# Changing a minibinder against a bacterial Hpt domain protein

The target was a bacterial Hpt domain protein with this sequence: MESLEGQEAGNVARPARLEELEAQFDRDMAKELVSAYLEDTADVMEKMQESIFNRDGKSLKSHAHMLKGASRIVVAQELEGLCKEMEEYSLGANWLKAEALFEKLNRAFQELVEYLRQYLK

The binder began with this sequence: MEAEEERRRRIRKLLRLAEKLKEKVEEQGGNPEIVELLIEIIEILKVLENSDDEDDEEIADELRFFFRFILELYADYRFFSR

Modelled complex:
């Protein structure tokens, strides 16, 4: 199962491609960037949820945009893509879609956070 | 008081990251415009580190967004240089 899927789905099994981060910035800097990611994003799920609850499109856009950029730096492609979708929903005032997307985005974020914490061990 | 301490801690962390990135750019012969942008961010962050002004958190948030933009430029530069 593992080797046959590497060509399509297997390459997205990891929440972040940290070997690419190390290639871009070296190992020491990569660890600092991961640590900063965890600190900078600690309350973003709460703030994003509040923005959706209040139907505050400007705030939702701002939080999704920040998380998208931070996720791109640590090469978290799935979460980056979900943040792009959330940004689009905030602009279009698609609140039902934003609520549904938030559940998937939050799960992806929690999986990424756990992965990054293991990396820093 | 607690919020102010967290702001100062976050400012110090951003300052450390900016200084580390500046060193990496300089060591690898990177774009001198990126180095100049980092020098500006570092100078502002040093002022904020010693400040008690409540507006400093908003300024630090703007610098944090700008720093991520610089990180993306640096990463793109390394990609194209390969």
């Amino acid at each position: 199962m593992e080797s046959l899927e590497g060509q399509e789905a297997g390459n997205v099994a990891r929440p972040a491609r940290l070997e690419e981060l190390e290639a871009q910035f070296d190992r020491d800097m990569a660890k600092e960037l991961v640590s900063a990611y965890l600190e900078d994003t600690a309350d973003v799920m709460e703030k994003m949820q509040e923005s959706i609850f209040n139907r505050d499109g400007k705030s939702l856009k701002s939080h999704a945009h920040m998380l998208k950029g931070a996720s791109r730096i640590v090469v978290a492609q799935e979460l980056e893509g979900l943040c792009k979708e959330m940004e689009e929903y905030s602009l279009g005032a698609n609140w039902l879609k934003a609520e549904a997307l938030f559940e998937k985005l939050n799960r992806a974020f929690q999986e990424l956070v756990e992965y990054l914490r293991q990396y820093l061990k | 008081m607690e919020a102010e301490e967290e702001r100062r801690r976050r400012i110090r962390k951003l300052l450390r990251l900016a200084e580390k990135l500046k060193e990496k750019v300089e060591e690898q012969g990177g774009n001198p415009e990126i180095v100049e942008l980092l020098i500006e961010i570092i100078e502002i962050l040093k002022v904020l580190e010693n400040s008690d002004d409540e507006d400093d958190e908003e300024i630090a948030d703007e610098l944090r967004f700008f720093f991520r933009f610089i990180l993306e430029l640096y990463a793109d530069y390394r990609f194209f240089s390969r």

Every structure and outcome here reflects a computed view of the interface, and none was measured in a laboratory.

## 1. Glutamine in place of Arg68, lysine in place of Ala75

The first mutant put glutamine in place of Arg68 and lysine in place of Ala75, both in the binder's third helix, and was predicted to destabilize binding. Arg68 had formed a salt bridge with target Asp40 and rested against target Met66 and Ala70, while Ala75 had touched target Phe25.

The mutant could not be placed reliably on the target. Glutamine may have filled too little space, or lysine's charge may have suited its nonpolar neighbor poorly, but the effects could not be separated. The starting design remained the parent sequence, the best so far and the basis for the next mutant.

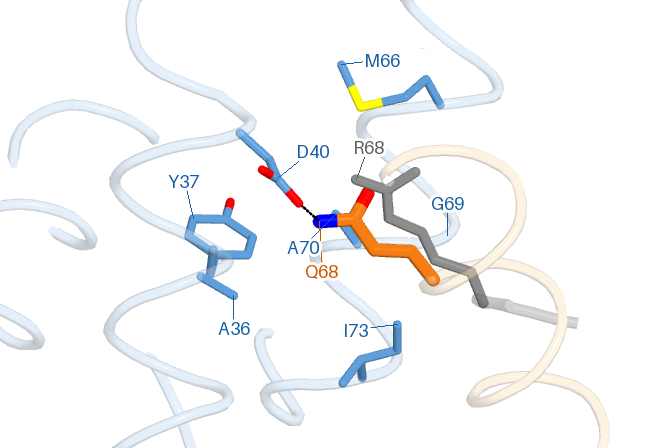
Glutamine (orange) in place of binder Arg68 (gray), with target residues in blue, including Asp40, Met66 and Ala70. Dashes in these pictures mark polar contacts in a single prediction; the text goes by what most predictions agree on, which may be fewer bonds.

## 2. Leucine in place of Lys24

With leucine in place of Lys24 in the binder's first helix, the modelled complex weakened. The lysine had lain against target Asp26 and Met29, pairing its charge with the aspartate. Leucine offered hydrocarbon but no charge, and no dependable binding arrangement emerged, suggesting that the salt bridge mattered. Lys24 was kept.

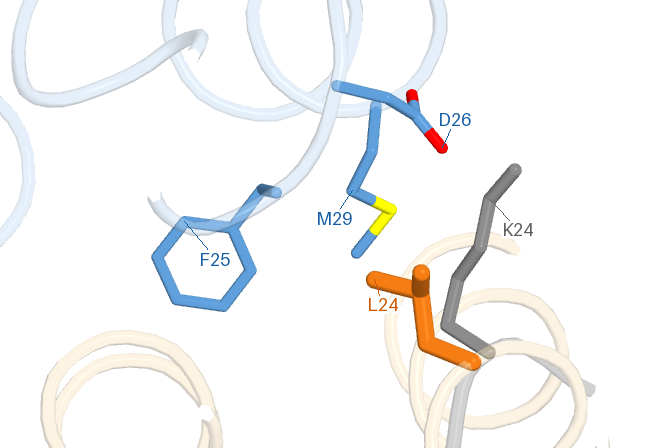
Leucine in place of binder Lys24, overlaid on the parent's pose beside target Phe25, Asp26 and Met29.

## 3. Glycine in place of Arg9, valine in place of Lys20

In the mutant with glycine in place of Arg9 and valine in place of Lys20, predicted recognition of the target was poorer than in the parent sequence. Both first-helix residues had formed salt bridges, Arg9 with target Glu39 and Lys20 with target Glu32.

The mutant's position on the target was uncertain. Lost charge pairing was a plausible cause, although glycine and valine also tend to support helices poorly. Neither change was tested alone, and both were dropped.

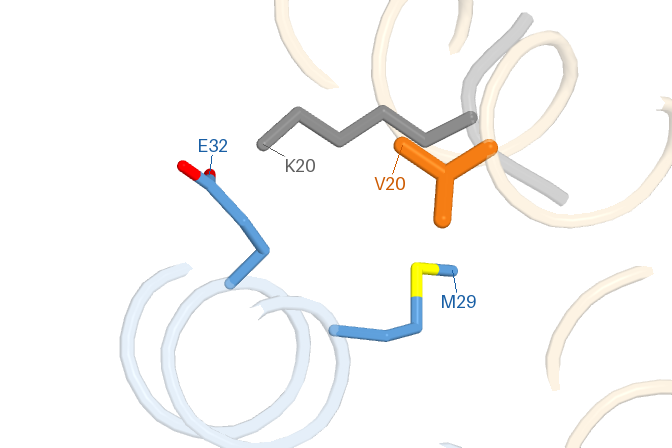
Valine in place of binder Lys20, overlaid on the parent's pose beside target Met29 and Glu32.

## 4. Methionine in place of Leu17

Putting methionine in place of Leu17 spared predicted affinity. Like leucine, it reached from the binder's first helix to target Glu32 and Ala36, as might be expected of a flexible, nonpolar side chain of similar size. Elsewhere, target Phe25 gained contact with binder Lys24 and lost it with binder Ala75. With no clear advantage, the change was not adopted.

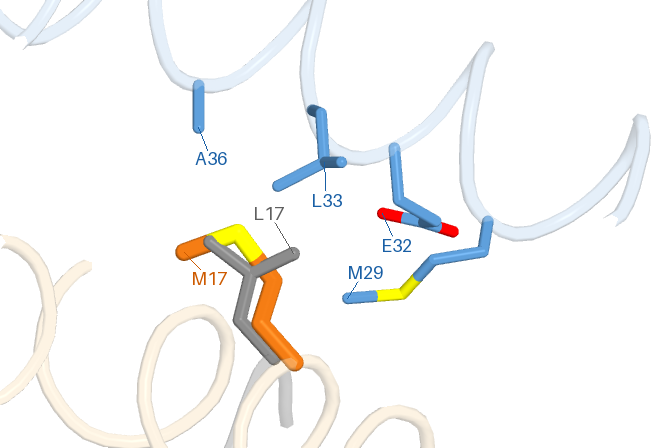
Methionine in place of binder Leu17, with target Met29, Glu32, Leu33 and Ala36.

## 5. Alanine in place of Phe65, serine in place of Asp76

This mutant carried alanine in place of Phe65 and serine in place of Asp76, and the computed verdict was less stable binding. In the binder's third helix, Phe65 had leaned on target Met66, whereas Asp76 had lacked a consistent partner.

The prediction gave no trustworthy placement. Removing an aromatic ring from a methionine was the more obvious loss, but a contribution from the serine could not be excluded. Neither change was kept.

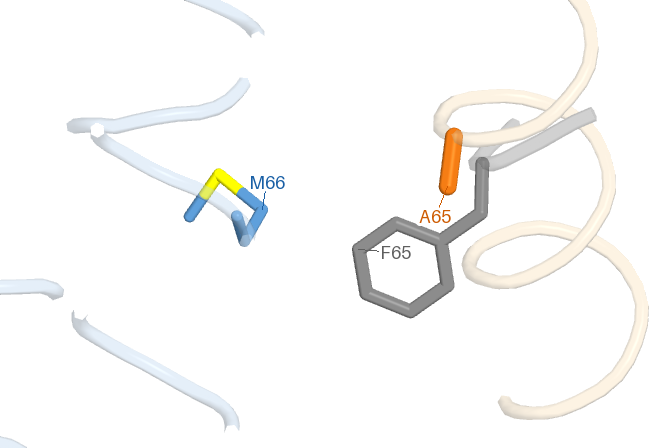
Alanine in place of binder Phe65, with target Met66.

## 6. Asparagine in place of Leu71

Owing to asparagine in place of Leu71, the predicted complex weakened. This third-helix leucine had nestled among target Phe25, Leu33 and Ile73, a hydrophobic patch. An amide is costly to bury without hydrogen-bond partners, which may explain why the mutant had no well-defined position on the target. The parent sequence stood.

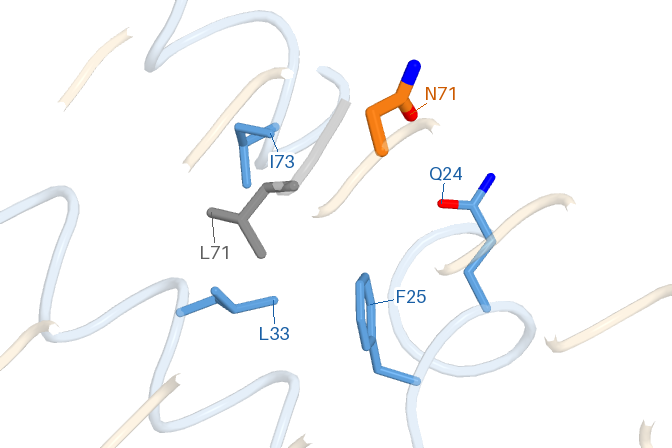
Asparagine in place of binder Leu71, with target Gln24, Phe25, Leu33 and Ile73.

## 7. Isoleucine in place of Leu21, phenylalanine in place of Leu71

With isoleucine in place of Leu21 and phenylalanine in place of Leu71, modelled recognition fell below that of the parent sequence. Binder Leu21 had met target Met29 from the first helix, while binder Leu71 had occupied the hydrophobic patch.

Both replacements were nonpolar, yet the bound arrangement became unreliable. Shape was therefore a likely issue, since isoleucine branches nearer the backbone and phenylalanine is larger and flatter. Either could have been responsible, and both were discarded.

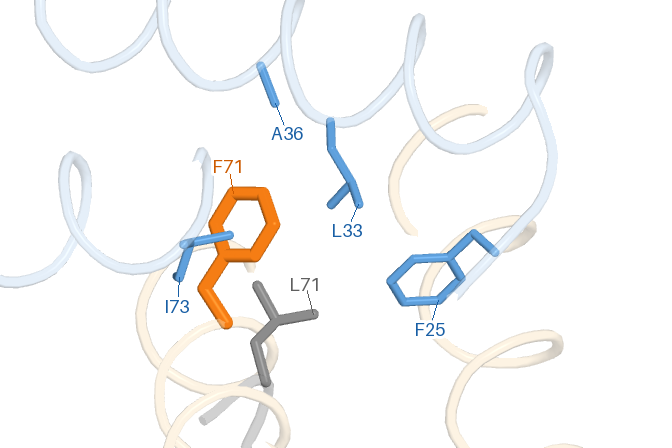
Phenylalanine in place of binder Leu71, with target Phe25, Leu33, Ala36 and Ile73.

## 8. Glycine in place of Glu72

Glycine in place of the binder's Glu72 compromised predicted affinity. The glutamate had only grazed target Gly69, Arg72 and Ile73, so its contacts hardly explained why the mutant could not be placed with certainty. Glycine may have loosened the third helix, or removed a longer-range attraction to target Arg72. Glutamate stayed.

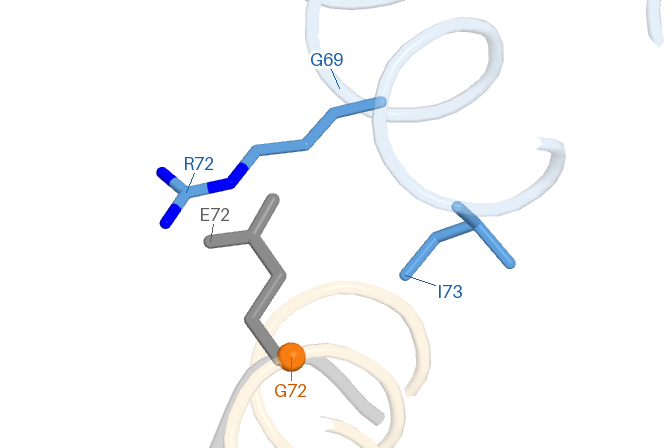
Glycine in place of binder Glu72, overlaid on the parent's pose beside target Gly69, Arg72 and Ile73.

## 9. Glutamate in place of Leu21

Here the change was glutamate in place of Leu21, and the prediction was destabilized binding. The binder's leucine had given target Met29 a nonpolar neighbor. A carboxylate prefers water and probably suited that spot poorly, though no reliable structure of the complex showed how it sat. Leucine was retained.

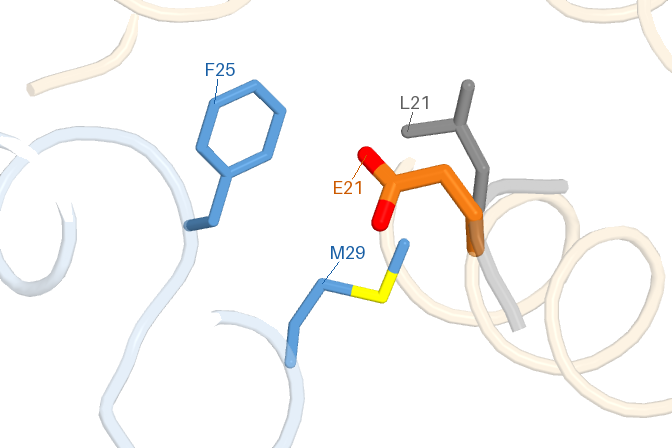
Glutamate in place of binder Leu21, overlaid on the parent's pose beside target Phe25 and Met29.

## 10. Tyrosine in place of Leu17

With tyrosine in place of Leu17, the computed complex grew weaker. Leucine and methionine at this binder position had both fitted against target Glu32 and Ala36. Tyrosine left the binding geometry unresolved, perhaps because its rigid ring needed more room than the target helix allowed. The parent sequence was unchanged.

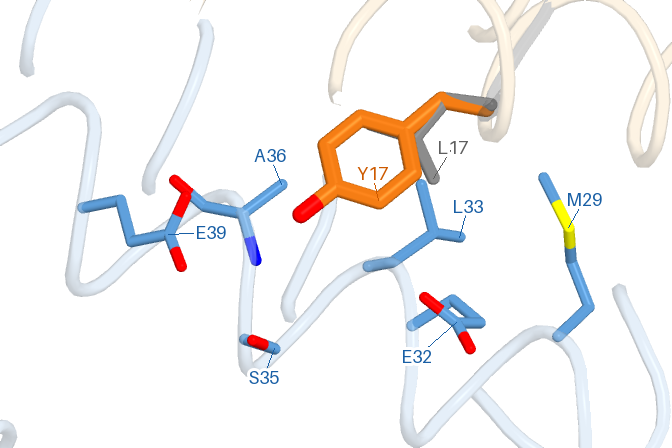
Tyrosine in place of binder Leu17, overlaid on the parent's pose near target Glu32, Leu33, Ser35 and Ala36.

## 11. Tyrosine in place of Leu71

The mutant with tyrosine in place of Leu71 was predicted to recognize the target less well than the parent sequence. No convincing arrangement replaced leucine's fit against target Phe25, Leu33 and Ile73. Extra bulk, a buried hydroxyl or both may have interfered. Together with the earlier mutants at this position, the result suggested a preference for leucine's shape and nonpolar character, and leucine remained.

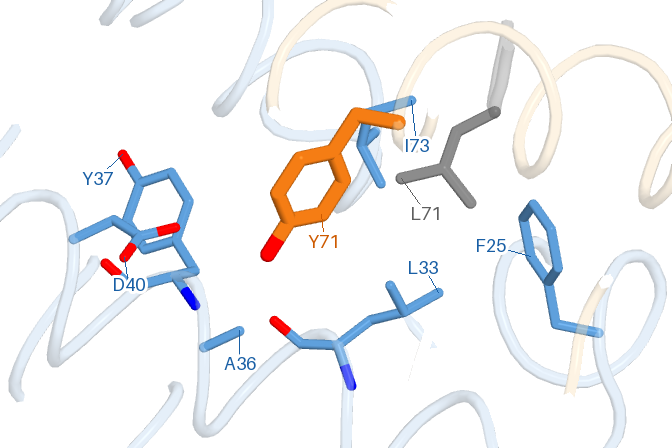
Tyrosine in place of binder Leu71, overlaid on the parent's pose near target Phe25, Leu33, Tyr37 and Ile73.

## 12. Tryptophan in place of Arg68

Tryptophan in place of Arg68 greatly boosted predicted affinity. The binder's arginine had paired with target Asp40 and touched target Met66 and Ala70. Tryptophan spread across target Ala36, Tyr37, Ala70 and Ile73, and hydrogen-bonded to Asp40. Its indole probably suited the site by covering a broad nonpolar surface while still offering the aspartate a donor.

Elsewhere, binder Arg10 took up a salt bridge with target Asp40, and binder Glu72 settled against target Gly69. Target Phe25 exchanged its contact with binder Ala75 for one with binder Lys24. This mutant became the parent sequence.

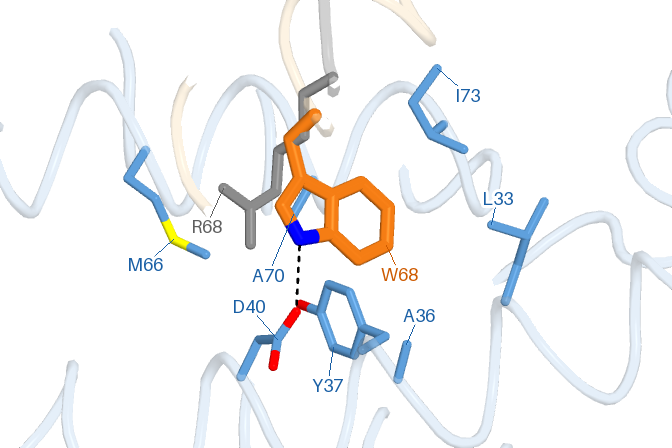
Tryptophan in place of binder Arg68, with target residues including Ala36, Tyr37, Asp40, Ala70 and Ile73.

## 13. Lysine in place of Arg78

The next change, lysine in place of Arg78, was computed to be neutral for binding. From the binder's third helix, either residue lay against target Gln24 and hydrogen-bonded to its backbone. A long side chain with a donor apparently sufficed for that contact. The parent sequence kept arginine.

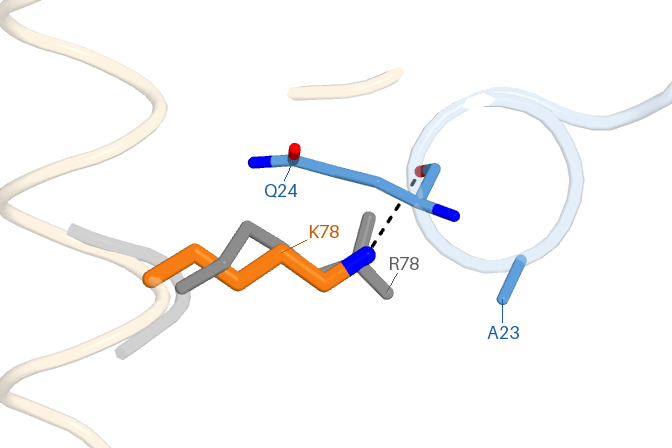
Lysine in place of binder Arg78, with target Ala23 and Gln24.

## 14. Valine in place of Leu71, leucine in place of Glu72

Owing to valine in place of Leu71 together with leucine in place of Glu72, the modelled complex weakened sharply. Valine still reached target Phe25, Leu33 and Ile73. The new leucine touched target Gly69, Arg72 and Ile73, but could not reproduce the salt bridge that glutamate made with Arg72 in the current parent.

Binder Arg10 also lost its bridge to target Asp40, and binder Lys24 left target Phe25. New contacts from binder Phe65 to target His65 and from binder Ala75 to target Phe25 did not compensate. Lost charge pairing, a looser fit around the smaller valine or both could have been to blame. Neither change was carried forward.

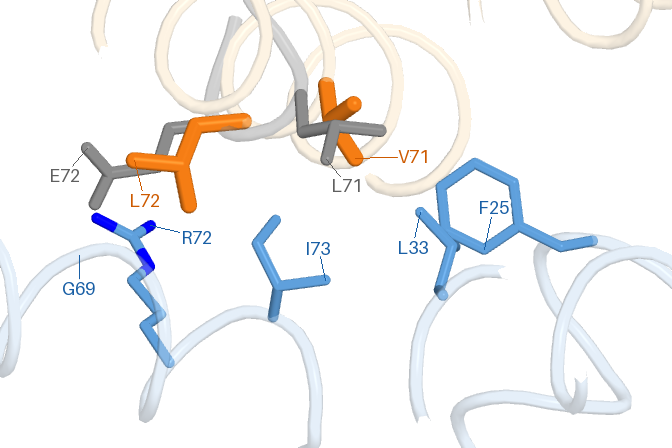
Valine in place of binder Leu71 and leucine in place of binder Glu72, with target Phe25, Leu33, Gly69, Arg72 and Ile73.

## 15. Arginine in place of Glu6

In the mutant with arginine in place of Glu6, predicted recognition roughly equalled that of the parent sequence. Neither side chain at this first-helix position held a lasting contact with the target, which probably made the charge reversal tolerable. Binder Arg10 gained a salt bridge with target Glu39, without evident benefit. The change was set aside.

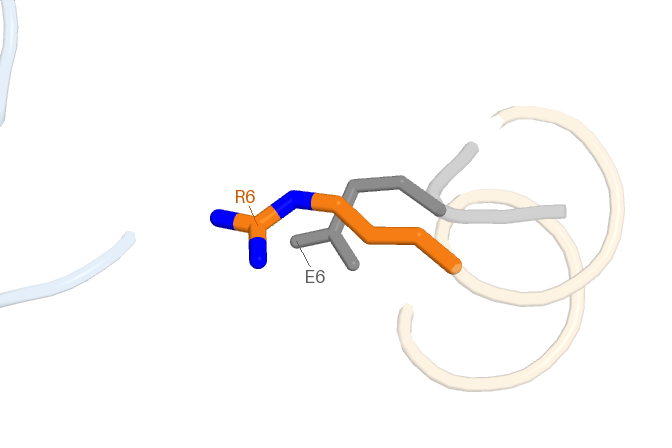
Arginine in place of binder Glu6, with no target residue near enough to draw.

## 16. Serine in place of Asn31

Serine in place of Asn31 left expected affinity about where it was. This binder loop position had no regular target partner before or after, so exchanging small polar residues presumably altered little at the interface. Asparagine stayed in the parent sequence.

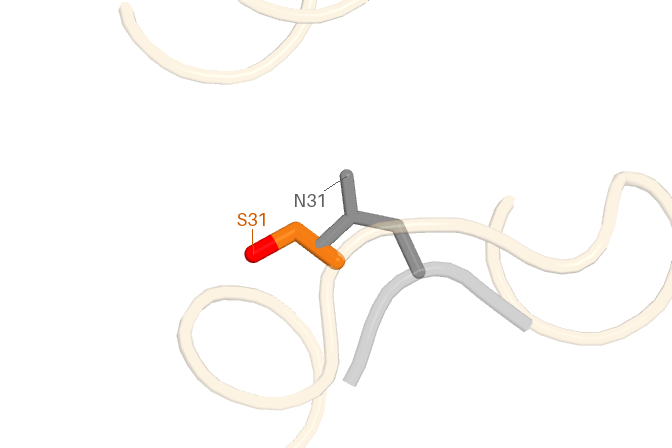
Serine in place of binder Asn31, too far from the target for any of its residues to appear.

## 17. Arginine in place of Lys24, leucine in place of Ala75

This mutant combined arginine in place of Lys24 with leucine in place of Ala75, and the predicted verdict was more stable binding. Arginine preserved the salt bridge to target Asp26 and the contact with target Phe25, and added a hydrogen bond to the backbone of target Gln24. Where alanine had only brushed target Gln24 and Ile73, leucine pressed against both and against Phe25.

The gain could have come from the hydrogen bond, from fuller coverage of the hydrophobic patch or from both. The two changes entered the parent sequence together.

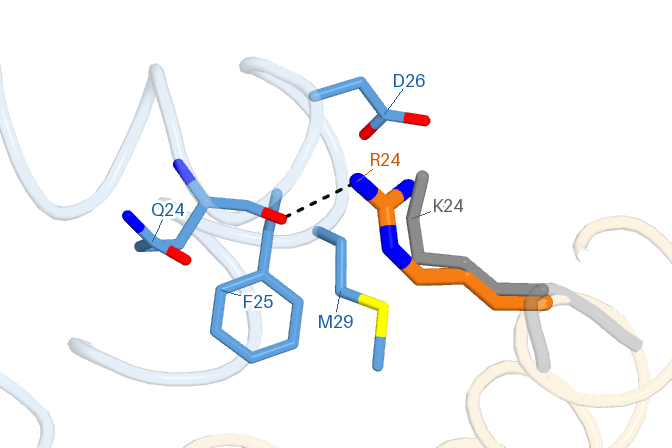
Arginine in place of binder Lys24, with target Gln24, Phe25, Asp26 and Met29.

## 18. Valine in place of Leu75

With valine in place of Leu75, the predicted complex strengthened. Valine stayed against target Phe25 and Ile73 but no longer reached target Gln24. Binder Arg24 lost its hydrogen bond to that glutamine's backbone and gained contact with target Met29, while binder Lys13 ceased to pack against target Ser35.

The compact valine may have let the helices seat more comfortably, although the contacts alone did not establish why it helped. The change was kept.

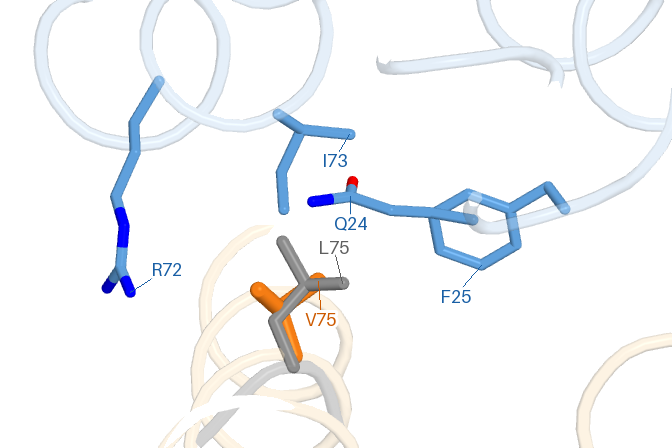
Valine in place of binder Leu75, with target Gln24, Phe25, Arg72 and Ile73.

## The resulting design

The best design overall had this sequence: MEAEEERRRRIRKLLRLAEKLKERVEEQGGNPEIVELLIEIIEILKVLENSDDEDDEEIADELRFFFWFILELYVDYRFFSR

It carried arginine in place of Lys24, tryptophan in place of Arg68 and valine in place of Ala75. Its interface was modelled with confidence, and its predicted binding was far better than at the start.

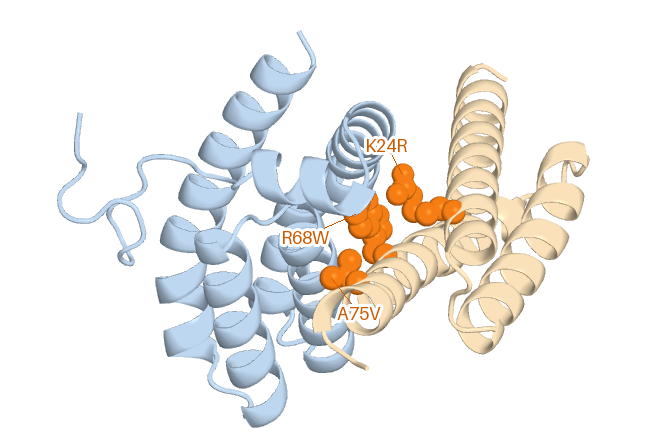
The whole final complex, with the target pale blue, the binder pale orange and side chains that differ from the start as orange spheres.

## What this target wanted from a binder

The predictions favored a closely fitted hydrophobic center on the binder's third helix. Tryptophan at position 68 gave the largest gain, combining a broad ring with a hydrogen bond to target Asp40. Leucine at 71 and valine at 75 suited the patch around target Phe25 and Ile73, flanked by binder Phe65 and Tyr74. On the first helix, medium-sized nonpolar residues fared best: leucine or methionine at 17, and leucine at 21.

Around that center, the predictions favored complementary charges. Binder Arg9, Arg10, Lys13, Arg16, Lys20 and Arg24 faced the target's acidic Asp26, Glu32, Glu39 and Asp40, while binder Glu72 and Asp76 paired with target Arg72. Binder position 78 accepted arginine or lysine, and the changes at 6 and 31 made little difference.

They disfavored polar residues at binder positions 21 and 71, tyrosine at 17 or 71, and uncharged replacements at 24 or 72. Mutants that removed the ring at 65 or the charges at 9 and 20 also fared worse, though that evidence came only from paired changes.